Q: The target is a bacterial DUF7587 domain-containing protein: MIALEGGNPTIYGYVFNSNIELDILGLIIVYRSLNGKQEEQALNNTSIQPKNSSANYSIQEHIDNGNLETQYISTTKRQEIAERYASPNPKRGKTESSTIIEIDTDKLNPKKVCDVSNGINPETGVPLNNPARKWARKDSEVLIHGDIPNDAYKIHKKGGNH

The starting nanobody, numbered sequentially along its chain, is: QVQLVESGGGVVQPGRSLRLSCAASGFTLRTVVTGWYRQAPGKQRELVARIEAGSDTTNYADSVKGRFTISRDNSKNTMYLQMNSLKPEDTAVYYCAAIFERFDQDEYLYWGQGTQVTVSS

Here is the predicted structure of the unmutated complex.
Amino acid sequence: MIALEGGNPTIYGYVFNSNIELDILGLIIVYRSLNGKQEEQALNNTSIQPKNSSANYSIQEHIDNGNLETQYISTTKRQEIAERYASPNPKRGKTESSTIIEIDTDKLNPKKVCDVSNGINPETGVPLNNPARKWARKDSEVLIHGDIPNDAYKIHKKGGNH
Amino acid sequence: QVQLVESGGGVVQPGRSLRLSCAASGFTLRTVVTGWYRQAPGKQRELVARIEAGSDTTNYADSVKGRFTISRDNSKNTMYLQMNSLKPEDTAVYYCAAIFERFDQDEYLYWGQGTQVTVSS
């Protein structure tokens, strides 16, 4: 175990707070800023659901447009990216911060985890078309197909109450 | 990559009709919020009509309700604006637009080059 000292980040703390770096244990942890319905699901300790579990959109279509009610849940490998999406943004009508969960992808069916962070569709091996390719790379994006069970996530930072 | 190309603008007399087209490439129109905006000289660009992603839901500016109709042909990946009963105050450059959202947030707006509509006697 790496000891934690003072107010300065440790190697372990630095990995969590500053950049995408390899987890010492080799685990893949991803983060998500929750929407309002997912906030309720997390607070009730239930599965986090995509907007439409029965939809059959492509990975490309999902990444192109977050307005679509798809079967995917967008996540990121980088905590600071989830924090950016969780932050208030008055220009877009967001007045309160969102709750961030962290997700242990080792507890998910690996066929339901679609790592697009390199801009390549993992199902086909073919690069995504832009703008999705650029966005997936910029956001270090990982898609979860379907529900995230309550034993695979935990609340990282609670939002709301401003 | 993402491209929006408008066509169909021109000079017409009041009371006449025009149909604008917007051909999209690099994305699928039905999957994003799309619409028409216009900008008259010396004024800010304003919304004219919008189609929501994945639905038939449309919205219109009050000044064009009943006269303009927005539509989409998914087989051609093309959006249209039918403009009937044109008035001099409809004179503007018309732009088609697409709004892409990320992580349930509204992030990016793309525009076409614009097409001029002039309504004059």

A: All structures and binding effects discussed here are computed predictions, not measurements.

Q: What does Glu101Thr, in the binder's CDR3 loop, do?

A: It gives a far better predicted binder and becomes the working design. The starting nanobody cannot be placed reliably on the target, whereas Thr101 pairs its backbone with that of target Asp64 and Gly66 through hydrogen bonds. Since these bonds use no side chain, the gain may come from removing a negative charge near Asp64, or from threonine favoring an extended backbone.

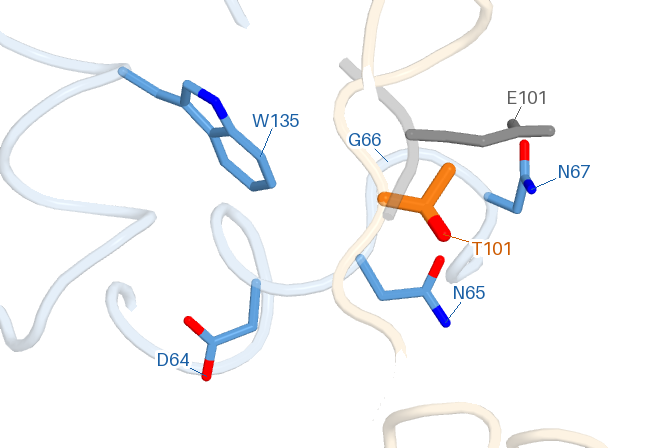
Glu101Thr, with the old side chain in gray, the new one in orange, and target residues including Asp64 and Gly66 in blue. Only one of the repeated predictions is pictured each time, with dashes for its possible hydrogen bonds; the description keeps to bonds found in a majority of the models.

Q: How does Tyr108Glu, also in CDR3, compare with that working design?

A: The predicted effect is positive, and the swap is kept. The tyrosine lies against target Pro131 and Trp135. Glutamate retains the Pro131 contact and forms a salt bridge with target Lys134. That charge pairing plausibly outweighs losing both the ring and a hydrogen bond from binder Arg102 to target Tyr85.

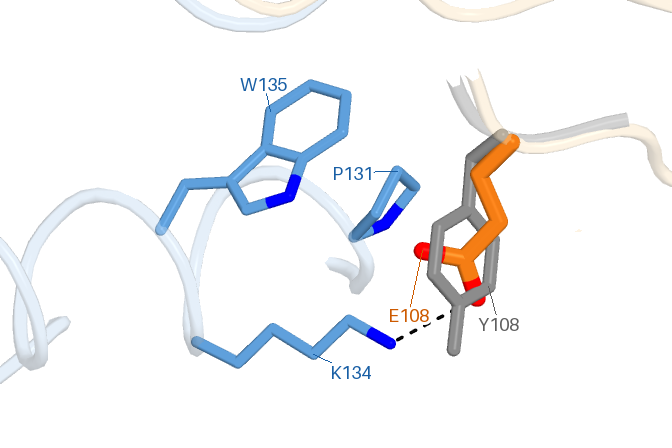
Tyr108Glu beside target Pro131, Lys134 and Trp135.

Q: What about adding a hydroxyl in CDR3 with Phe103Tyr?

A: The predicted effect is neutral, so phenylalanine stays. Either ring rests on target Tyr85, and the tyrosine also meets target Gly66 and hydrogen-bonds to Ser74. The new bond may only repay the cost of taking the hydroxyl out of water.

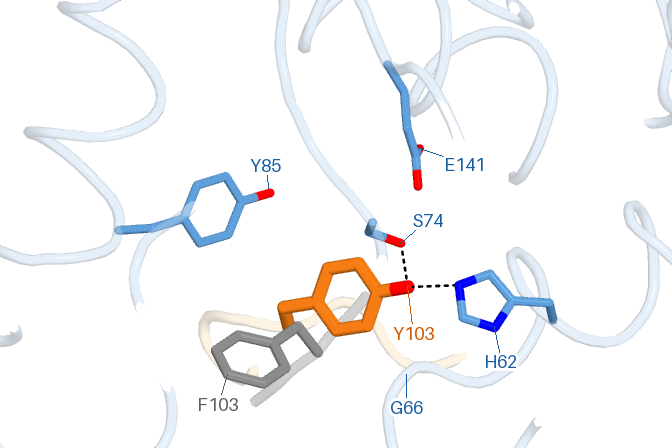
Phe103Tyr with target Gly66, Ser74 and Tyr85 among the residues shown.

Q: And Phe27Asp, in the CDR1 loop?

A: This candidate is a far poorer predicted binder and is dropped. Phe27 only grazes target Asp64. The aspartate touches and hydrogen-bonds to target Trp135, but with the nanobody docked differently. The phenylalanine may therefore matter as a support for the shape of CDR1, a role a small charged residue would fill badly.

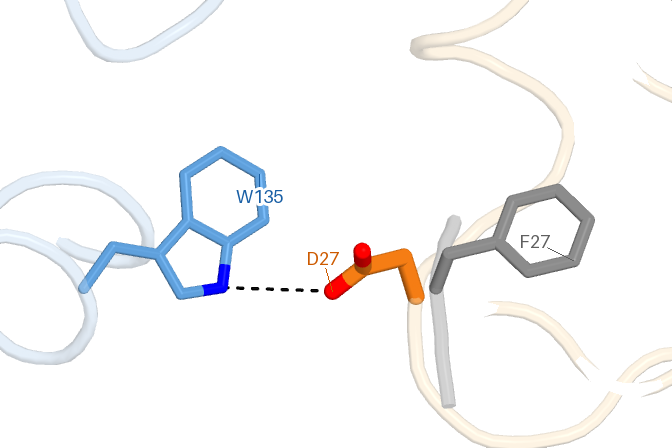
Phe27Asp near target Trp135, with the earlier binder laid onto the new pose.

Q: What happens with Gln105Gly, in CDR3?

A: The result is a better predicted binder, so Gly105 joins Thr101 and Glu108 in the working design. The glutamine leans on target Tyr85 and has a backbone hydrogen bond to target Arg92, while glycine merely brushes Arg92. Nearby, however, binder Arg102 regains its bond to Tyr85, and binder Phe103 settles against target His62 and Glu141. Less bulk or more backbone freedom probably lets the loop seat these neighbors.

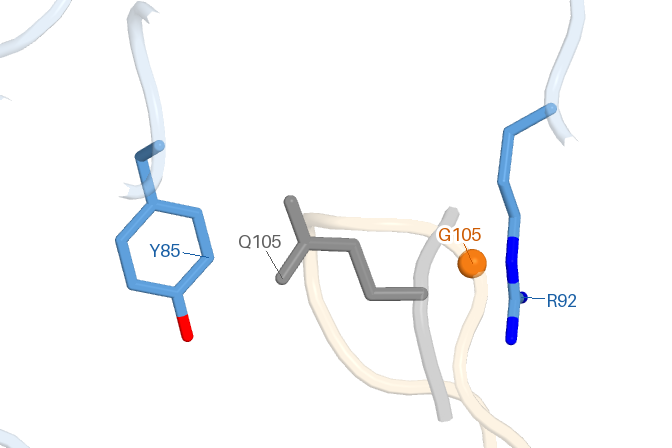
Gln105Gly alongside target Tyr85 and Arg92.

Q: How does the CDR3 swap Phe100Leu fare?

A: Its predicted effect is negative, and it is not kept. Both side chains sit against target Asp64, Pro131 and Trp135, while binder Phe103 trades target Glu141 for Tyr85. Having the same partners need not mean having the same fit: a broad, flat ring probably covers proline and tryptophan better than leucine can.

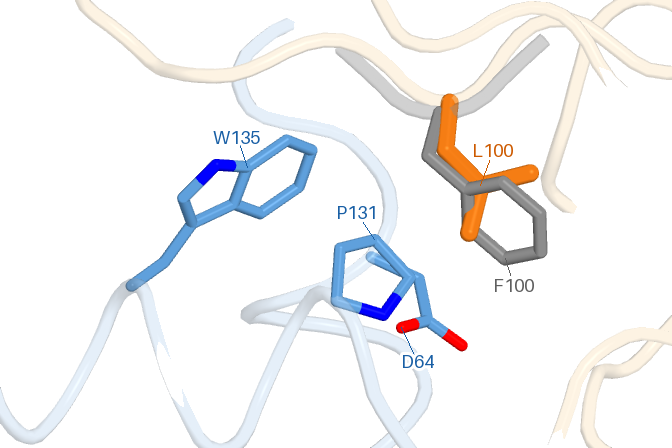
Phe100Leu against target Asp64, Pro131 and Trp135.

Q: What does Phe103Ile do in the same loop?

A: Predicted binding is about the same, and the working design stands. Phenylalanine contacts target His62, Gly66, Ser74 and Glu141; isoleucine instead meets target Tyr85 and makes a backbone hydrogen bond to Arg92. Binder Asp104 gains a backbone hydrogen bond to target Asn89, while binder Arg102 loses its bond to Tyr85. This stretch seems to have alternative arrangements of similar worth.

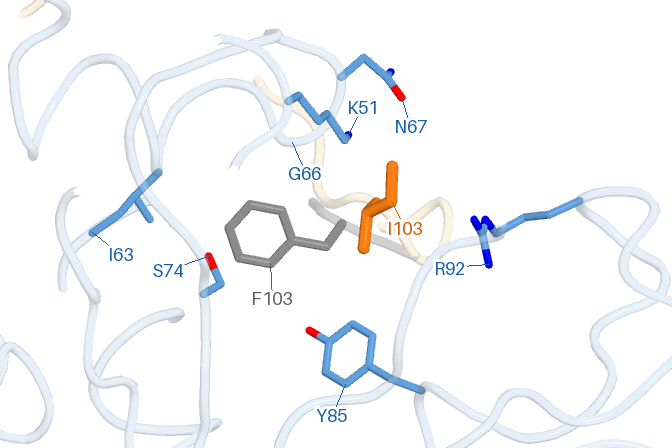
Phe103Ile amid target residues including Gly66, Ser74, Tyr85 and Arg92.

Q: And removing a CDR1 side chain with Arg30Gly?

A: The predicted effect is negligible, and the swap is not carried forward. Arginine hardly reaches target Tyr57, and glycine has no lasting contact, so there appears to be little to lose. Binder Phe103 picks up target Tyr85 without evident benefit.

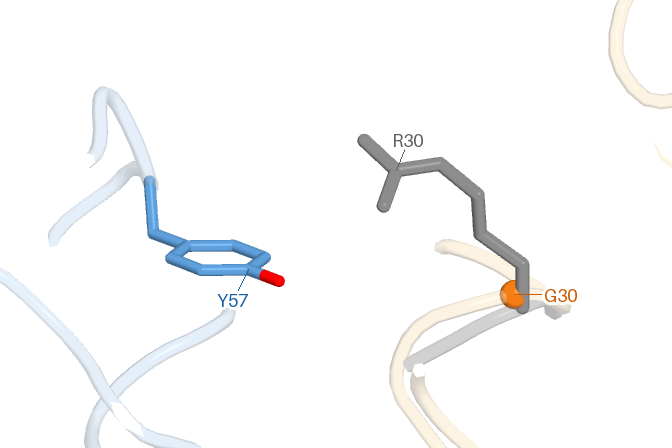
Arg30Gly near target Tyr57.

Q: What comes of Phe100Tyr, in CDR3?

A: It makes a far poorer predicted binder, so Phe100 stays. The ring still lies against target Asp64, Pro131 and Trp135, but CDR1 loosens: binder Thr28 loses its hydrogen bond and packing with target Glu61, and binder Val32 comes away from Asp64. A reasonable inference is that the site cannot accommodate the hydroxyl without displacing the neighboring loop.

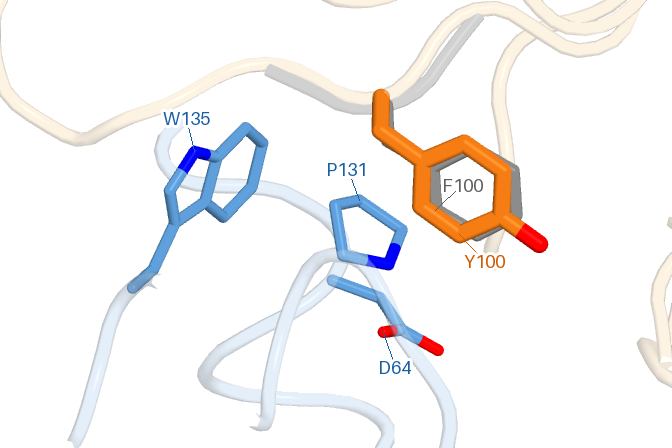
Phe100Tyr with target Asp64, Pro131 and Trp135.

Q: How about reversing a CDR3 charge with Asp104Lys?

A: This candidate is a comparable predicted binder and is not adopted. Aspartate rests on target Tyr85, whereas lysine only skims target Lys91 and Arg92. Binder Phe103 shifts from target His62, Gly66 and Ser74 to Tyr85 and Arg92. Neither residue at 104 forms a salt bridge with the target, which may be why the sign of the charge matters little.

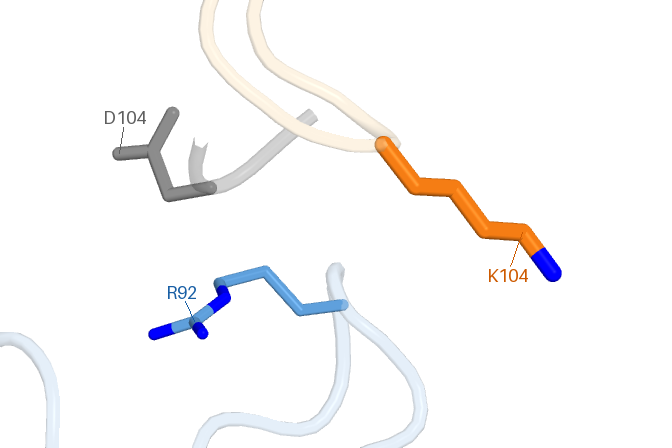
Asp104Lys near target Arg92, with the earlier binder laid onto the new pose.

Q: What is the effect of Val32Ala, in CDR1?

A: The predicted effect is strongly negative, and valine is retained. Valine presses against target Asp64, while the shorter alanine holds no steady contact. CDR3 also adjusts, with binder Phe103 exchanging target Glu141 for Tyr85 and binder Asp104 adding a backbone hydrogen bond to target Asn89. Removing two methyl groups likely leaves a gap beside Asp64, which binder Phe100 and Thr101 also engage.

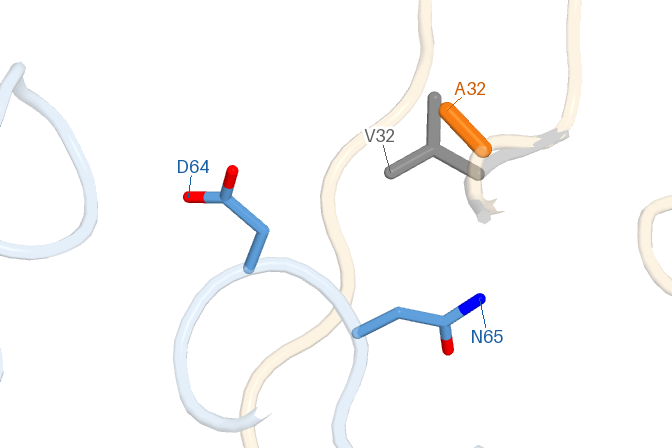
Val32Ala beside target Asp64 and Asn65.

Q: Where does Gly105Leu, in CDR3, come out?

A: It is a poorer predicted binder, so glycine remains. A light touch on target Arg92 gives way to equally light ones on target Arg84 and Asn89, and binder Phe103 parts from target His62 and Glu141. Other candidates lose those Phe103 contacts harmlessly, so they are unlikely to be the whole explanation. With glutamine and leucine both behind glycine, the loop seems to prefer a small, flexible residue here.

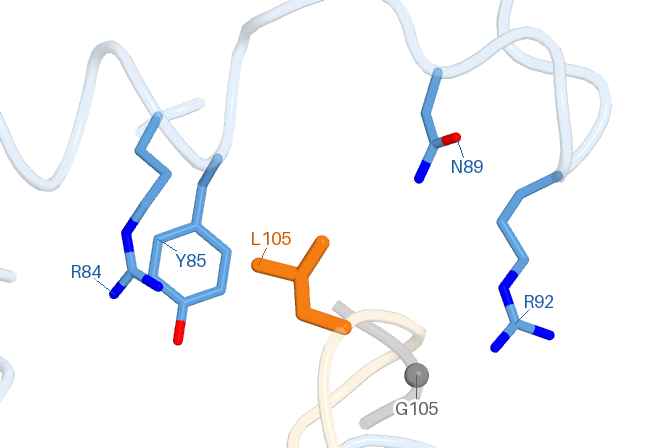
Gly105Leu with target Arg84, Tyr85, Asn89 and Arg92.

Q: And Leu29Val, in CDR1?

A: Predicted binding is essentially unchanged, and leucine stays. Neither residue keeps in contact with the target, and binder Phe103 simply adds target Tyr85. The loop apparently accepts either hydrophobic side chain.

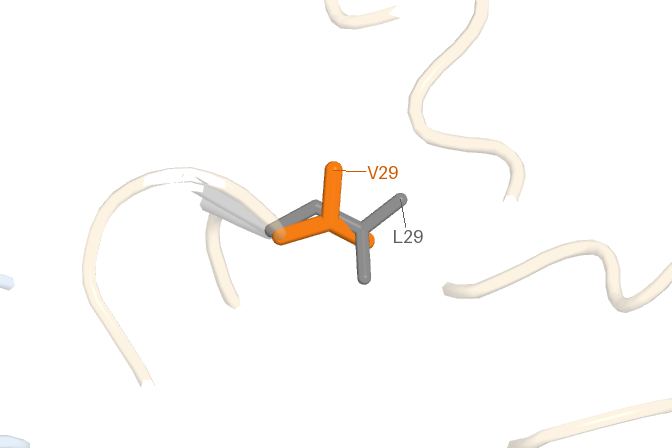
Leu29Val, with no target residue close enough to be drawn.

Q: What does the CDR3 swap Arg102Trp bring?

A: Its predicted effect is negative, so it is set aside. Arginine forms salt bridges with target Asp139 and Glu141, lies along target Trp135, and hydrogen-bonds to that residue's backbone and to target Tyr85. Tryptophan fits against target Ile63, Trp135, Ala136, Asp139 and Glu141, with hydrogen bonds to Tyr85 and Asp139. It fills the space, but a neutral ring presumably cannot replace a positive charge beside two carboxylates.

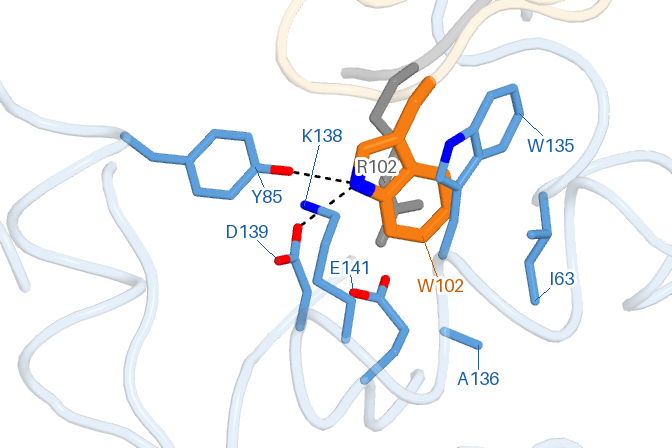
Arg102Trp among target residues including Tyr85, Trp135, Asp139 and Glu141.

Q: How does Val32Ile, in CDR1, turn out?

A: It is an equivalent predicted binder, and the working design keeps valine. Isoleucine sits against target Asp64 just as valine does. Taken with alanine, this suggests that the position needs enough bulk to reach the target and gains nothing from an extra carbon.

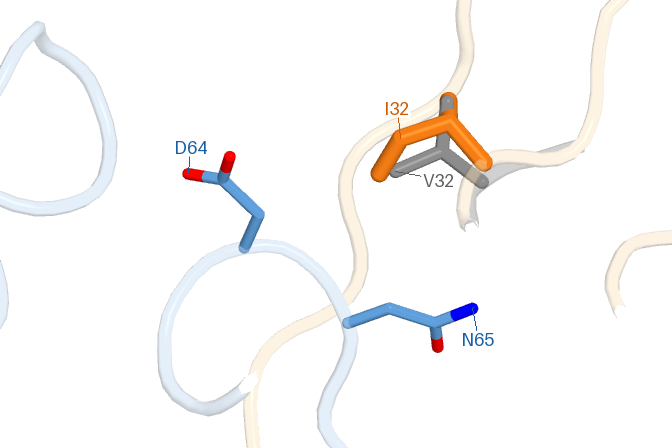
Val32Ile next to target Asp64 and Asn65.

Q: What about Phe100Arg, in CDR3?

A: The predicted effect is sharply negative, and the swap is discarded. With phenylalanine, this position nestles against target Asp64, Pro131 and Trp135; with arginine, no dependable docking emerges, so its contacts cannot be described. Despite the nearby aspartate, the site appears to call for a nonpolar ring.

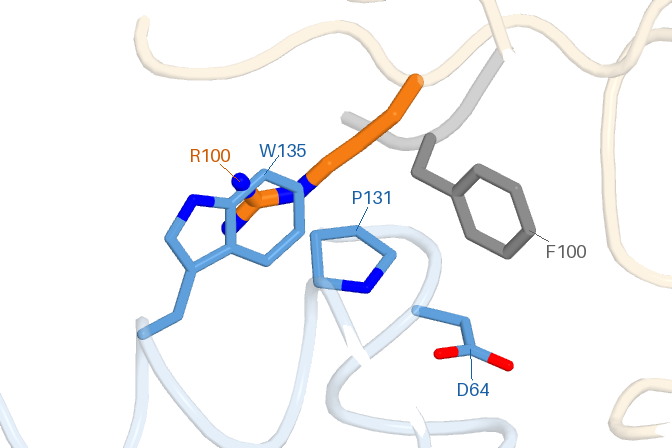
Phe100Arg laid onto the earlier design's pose, with target Asp64, Pro131 and Trp135.

Q: And Arg102Met, in that same loop?

A: This candidate is a poorer predicted binder, so arginine stays. Methionine lies against target Trp135 and Lys138 but lacks arginine's hydrogen bonds and its salt bridges to target Asp139 and Glu141. New contacts from binder Phe103 to target Tyr85, and a salt bridge from binder Asp106 to target Lys91, do not make up the difference. As with tryptophan, the missing charge is the likely cause.

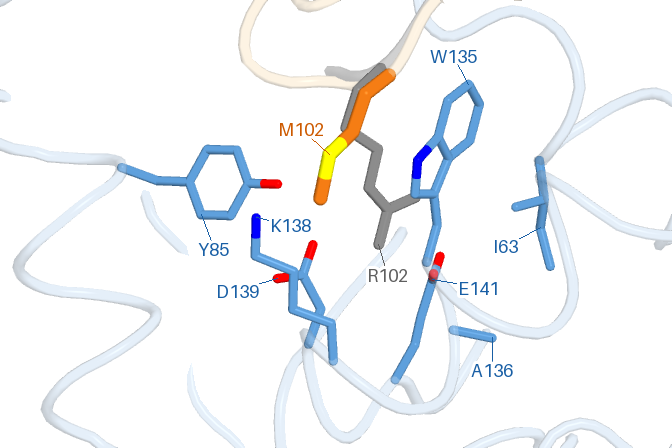
Arg102Met with target residues including Trp135, Lys138, Asp139 and Glu141.

Q: Which design ranks highest overall?

A: The working design carrying Glu101Thr, Gln105Gly and Tyr108Glu, a far better predicted binder than the start, with a confidently modelled interface. Its sequence is: QVQLVESGGGVVQPGRSLRLSCAASGFTLRTVVTGWYRQAPGKQRELVARIEAGSDTTNYADSVKGRFTISRDNSKNTMYLQMNSLKPEDTAVYYCAAIFTRFDGDEELYWGQGTQVTVSS

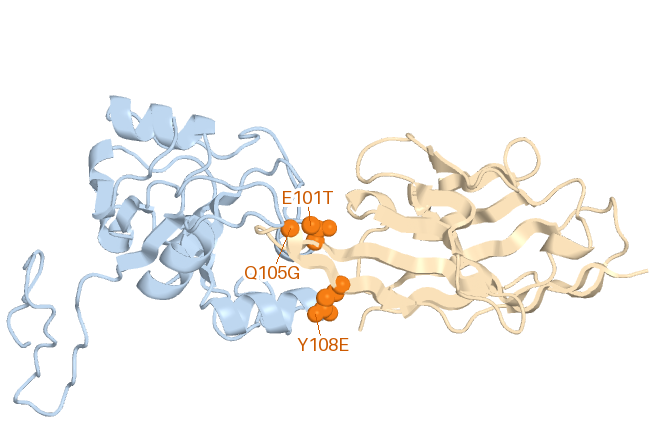
The whole complex, with the target in pale blue, the binder in pale orange and the side chains that differ from the start as orange spheres.

Q: What does this target want from a binder?

A: The predictions favor a close fit around target Asp64. On the binder, that means threonine rather than glutamate at 101, where the backbones pair, valine or isoleucine at 32, and phenylalanine at 100, which also covers target Pro131 and Trp135. Binder Thr28 and Thr31 extend the modelled interface to target Glu61, though no swap tests them.

They also favor matched charges, with binder Arg102 facing target Asp139 and Glu141, and binder Glu108 facing target Lys134. Binder Gly105 and Phe27 are preferred despite scant contact, perhaps for loop shape.

The changes to avoid on the binder are leucine and especially tyrosine or arginine at 100, alanine at 32, aspartate at 27, an uncharged residue at 102 and bulk at 105. Positions 29, 30, 103 and 104 tolerate the swaps tried, and new contacts there bring no clear gain in predicted binding.